# Editing a minibinder against a CheX-like protein

The starting design is a 90-residue minibinder that lays its β-strands against the helices of a chemotaxis phosphatase CheX-like domain-containing protein from Gammaproteobacteria. The structures here are models, and every effect on binding is computed, not measured.

Target sequence: MLPIAPDQNAVALFADALFELAESIWHALLEMDVQRSDDPVADLSEDGILTGCVHLTGDWRGSVSLICPKRLARQTAAAMFKTTPAAITETEMQDAIGELTHMLGGNLKSLLPTPCHLSPPAVVEGYTILTKGRIVEQILLRCENQPLHIILFEFEREESS

Starting binder sequence: RISLEDLIEENEDAFENAFRFADERGKSVKFKLRLPNGEYANEDDEFDLDEDDLEDIIEQLEGFEFDDDNSFYPLPAESGARLVIAFRPR

Binder F72, on strand 3, rests among target L21, S24, I25, A28, L29 and M103, while its backbone hydrogen-bonds to target N107. Nearby, binder Y40 leans on target H27, and binder V84 on target A28. Salt bridges surround this patch: binder K32, R34, R82 and R88 pair with target E31, E23, E20 and E99, respectively, and binder D67 and D69 with target K109.

All edits are to the binder. Each mutant is made from and compared with the working design, the best so far.

## 1. F72->V, R88->P, P89->M

This mutant is predicted to impair binding. Valine keeps the backbone hydrogen bond but cannot reach target L21, A28 or M103. On strand 4, proline gives up R88's salt bridge to target E99 and its other contacts, while M89 finds no steady partner. A less well filled hydrophobic patch may contribute, as may proline's poor fit in a strand.

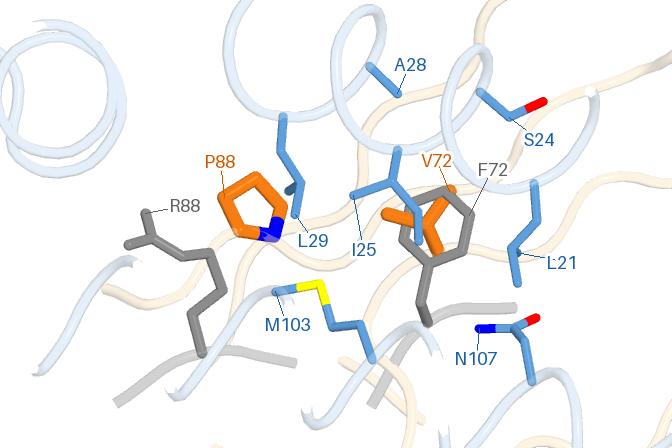
F72->V and R88->P near target L21, I25, L29 and M103, with old side chains gray, new ones orange and target residues blue. Here and below, any dashes link polar atoms that lie close in one sampled model; only those that persist from model to model count as bonds in the text.

## 2. Y40->I, N42->Y, F72->P

The mutant ranks far lower, and no reliable bound arrangement emerges. The edits remove the rings facing target H27 and I25 and enlarge a loop residue that only grazes target E31. Proline also lacks a backbone NH, so it could disrupt strand 3 or its bond to target N107.

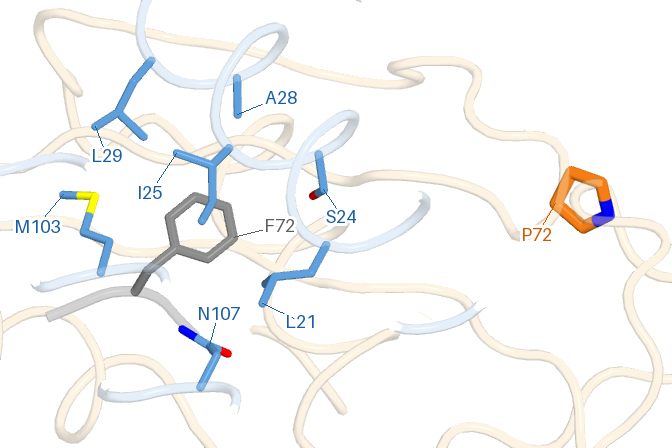
F72->P overlaid on the working design's pose, near target I25, M103 and N107.

## 3. G63->S, V84->L

Together these edits are predicted to be harmless, but bring no gain. Position 63, in helix 3, makes no steady target contact with either residue. On strand 4, leucine only brushes target S24 and A28, whereas valine sits against A28. The working design stays.

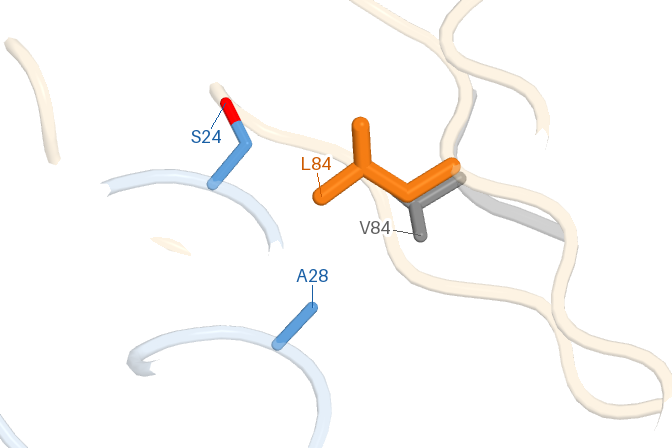
V84->L beside target S24 and A28.

## 4. K30->Y, S71->W

This pair underperforms severely in silico, leaving the binder's placement uncertain. Tyrosine removes a positive charge on strand 1 near target K82, which in principle relieves repulsion. Tryptophan, however, puts a bulky ring where a small loop serine skims target M103. Crowding is plausible, though neither edit is tested alone.

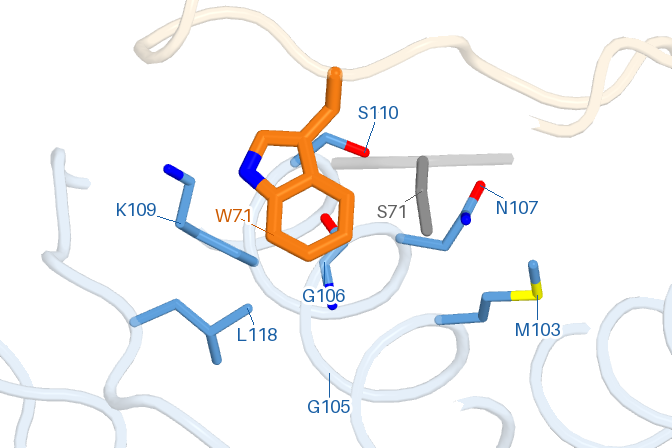
S71->W superimposed on the working design's pose, near target M103, G106 and N107.

## 5. Y40->L, D69->E

These edits are predicted to impair binding greatly, and the complex cannot be modeled with confidence. Leucine offers no flat ring to target H27. Glutamate preserves the charge of D69 but lengthens a loop side chain that meets both target K109 and L118. Either change could spoil the fit.

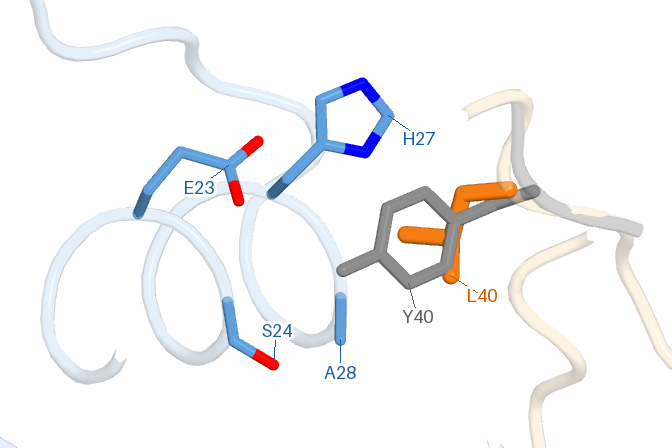
Y40->L laid onto the working design's pose, beside target E23, S24 and H27.

## 6. F72->L, R88->Y

This mutant ranks much lower, without a trustworthy pose. Leucine is hydrophobic, but may cover the patch around target I25 and M103 less well than phenylalanine. Tyrosine cannot form the salt bridge to target E99, and brings a rigid ring to a spot near target L29 and M80.

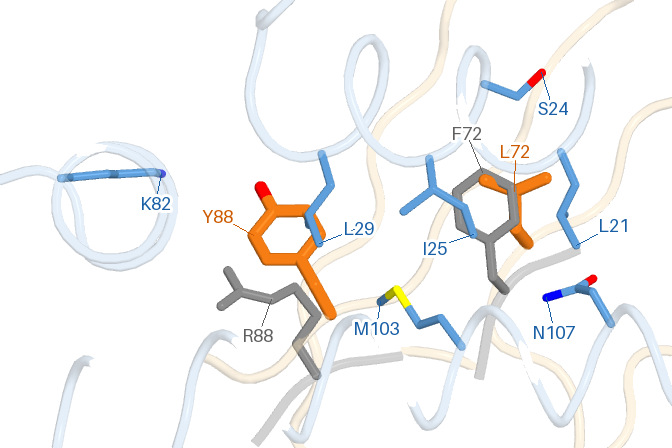
F72->L and R88->Y with target I25, L29, K82 and M103.

## 7. K30->F, R82->K, R88->I

The combination is predicted to be very harmful. F30 does gain contact with target L29, and I88 nestles against target L29, M80 and F81. But K82 on the binder loses arginine's hold on target E20, the salt bridge from position 88 disappears, and binder F72 parts from target L29. The added hydrophobic contact apparently cannot compensate.

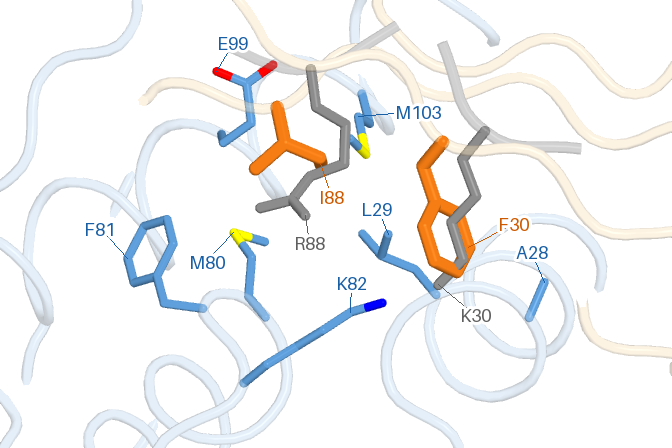
R88->I and K30->F near target L29, M80 and F81.

## 8. Y40->F, D67->E

In silico, this mutant underperforms by a wide margin and has no dependable docking position. Both edits are conservative: one removes a hydroxyl from the ring beside target H27, and the other lengthens an acidic loop residue paired with target K109. The original contacts do not explain so large a drop.

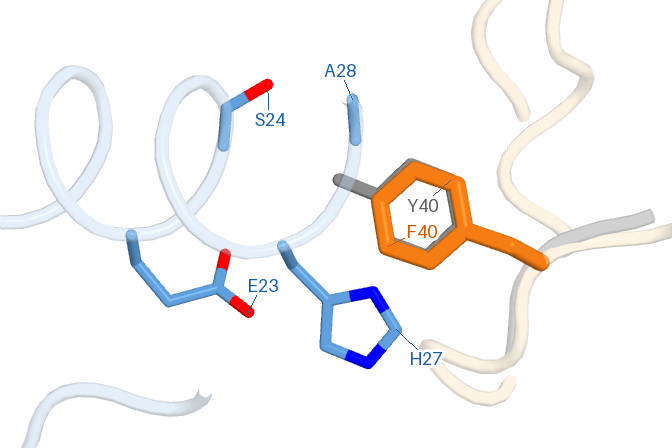
Y40->F overlaid on the working design's pose, near target E23, S24 and H27.

## 9. R34->Y, R88->F

The pair is predicted to impair binding sharply, and the modeled placement is unreliable. Aromatic rings replace the arginines that pair with target E23 and E99. Losing charge complementarity on both sides of the hydrophobic patch is a plausible cause.

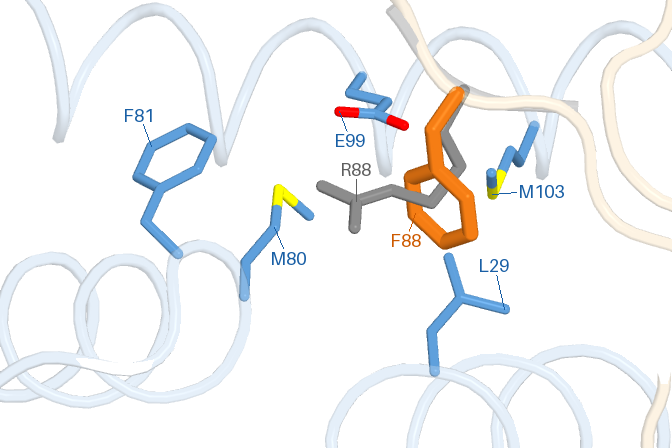
R88->F placed on the working design's pose, near target L29, M80, F81 and E99.

## 10. R34->Y, Y40->E

This mutant ranks far lower and yields no convincing complex. Strand 1 loses its salt bridge to target E23, while strand 2 trades the ring against target H27 for a carboxylate. Together the edits make the binder more negative opposite target E20 and E23, which probably repels them.

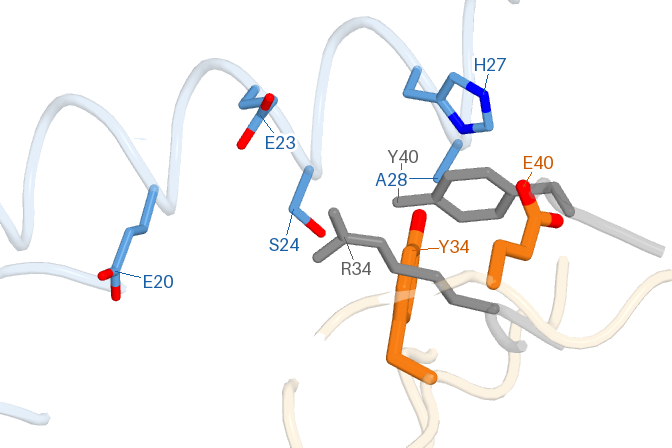
Y40->E and R34->Y with target E20, E23 and H27.

## 11. Y40->F, V84->L, R88->A

The mutant outperforms the working design in silico and replaces it. F40 lies along target E23 and S24 as well as H27, and L84 settles against target S24 and A28. Binder R34 gains a salt bridge to target E20 and a hydrogen bond to target S24, while binder K30 bonds to the backbone of target L29.

Alanine at 88 only grazes target L29, so the old salt bridge there is dispensable in this setting, as is the lost one between binder D67 and target K109. A closer fit along the target helix may explain the gain, but no single edit can be credited. Y40->F also appears in mutant 8 and V84->L in mutant 3, so the accompanying edits matter.

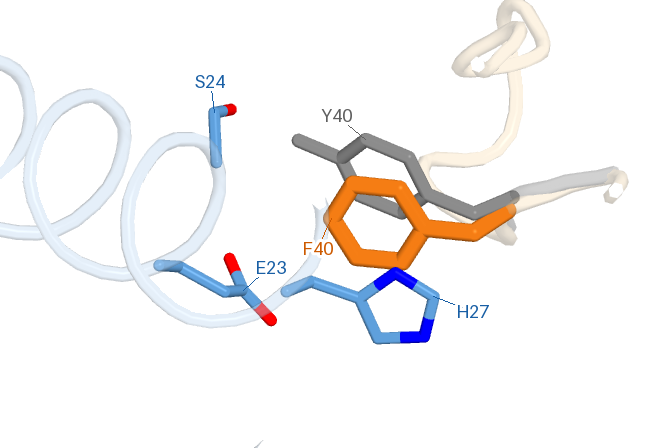
Y40->F beside target E23, S24 and H27, with the old binder laid onto the new pose.

## 12. K32->E, F40->N, F72->W

These edits are predicted to be highly harmful, with no well-defined binding pose. K32, on strand 1, hydrogen-bonds to target H27, and reversing its charge puts an acid near target E31. Asparagine removes the ring lying along the helix, and tryptophan may be too large for the space around target I25.

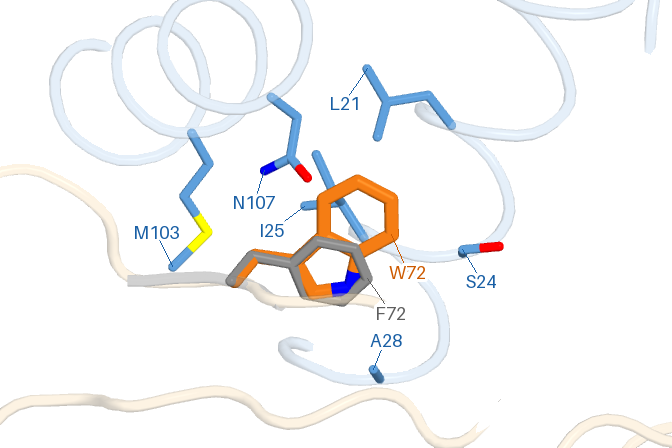
F72->W superimposed on the working design's pose, among target L21, I25 and M103.

## 13. K32->R, A86->E, A88->M

The mutant ranks much lower, and its position on the target is unresolved. Arginine keeps the charge at 32 but changes the geometry against target H27. Both strand 4 alanines grow longer beside target L29, and one becomes charged. Crowding or a buried carboxylate could be responsible.

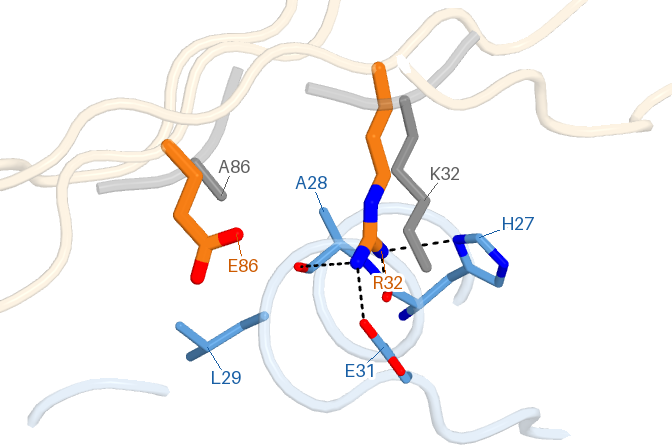
K32->R and A86->E near target H27, A28, L29 and E31.

## 14. K27->Q, F40->Y, S71->A

This combination is predicted to impair binding. The restored tyrosine hydrogen-bonds to target E23 but loses contact with target S24, and binder R34 lets go of target E20 and S24. A71 still touches target M103 but lacks serine's hydrogen bond to target E99, and Q27 loses lysine's faint contact with that glutamate. The new hydrogen bond seems not to repay these losses.

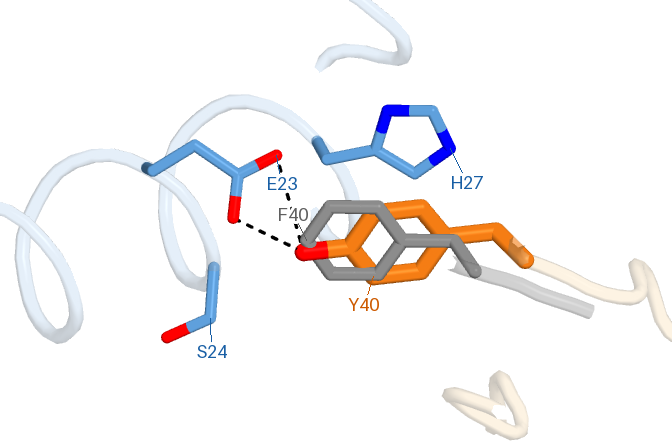
F40->Y beside target E23, S24 and H27.

## 15. E24->R, K27->R

This pair is predicted to improve binding, and becomes the working design. In the binder's loop, R27 forms a salt bridge with target E99, which lysine only brushes. Arginine's longer reach likely helps. Position 24, in helix 2, has no steady target contact before or after, though its charge reversal could contribute at a distance.

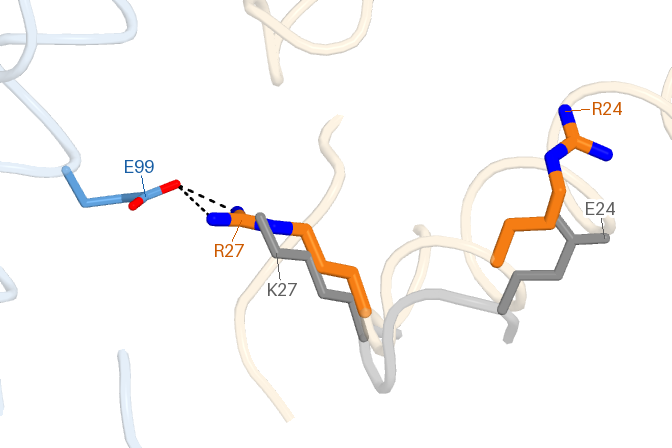
K27->R and E24->R with target E99.

## The final design and what the target favors

Mutant 15 is the best overall, ranking far higher than the start, with a confidently predicted interface. It carries E24->R, K27->R, Y40->F, V84->L and R88->A.

Final binder sequence: RISLEDLIEENEDAFENAFRFADRRGRSVKFKLRLPNGEFANEDDEFDLDEDDLEDIIEQLEGFEFDDDNSFYPLPAESGARLLIAFAPR

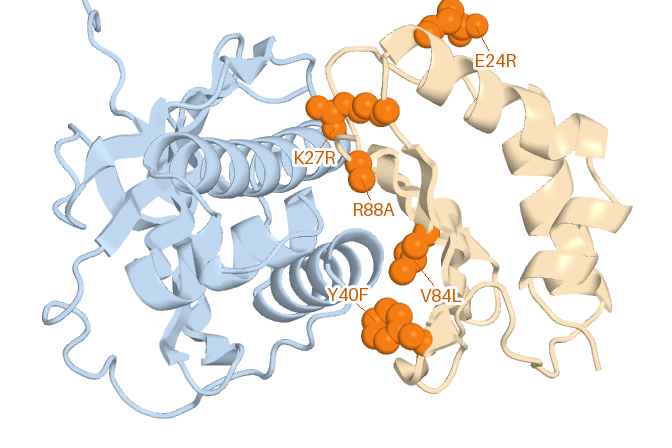
The final complex, with the target pale blue, the binder pale orange and side chains that differ from the start as orange spheres.

The predictions favor a snug hydrophobic center. Binder F72 covers target L21, S24, I25 and M103, and every mutant replacing it ranks lower, although each carries other edits. Binder F40 supplies a flat ring along target E23, S24 and H27, with L84 against target S24 and A28. Small residues appear to suit binder positions 71, 86 and 88, near target M103 and L29. Binder N70 and the F72 backbone provide hydrogen bonds to target N107.

Around that center, the models favor positive side chains facing the target's glutamates: binder R34 for target E20 and E23, R82 for E20, K32 for E31, and R27 for E99. They argue against acids at binder positions 32, 40 and 86, proline in the contacting strands, bulk at 71, and exchanging the arginines at 34 and 82.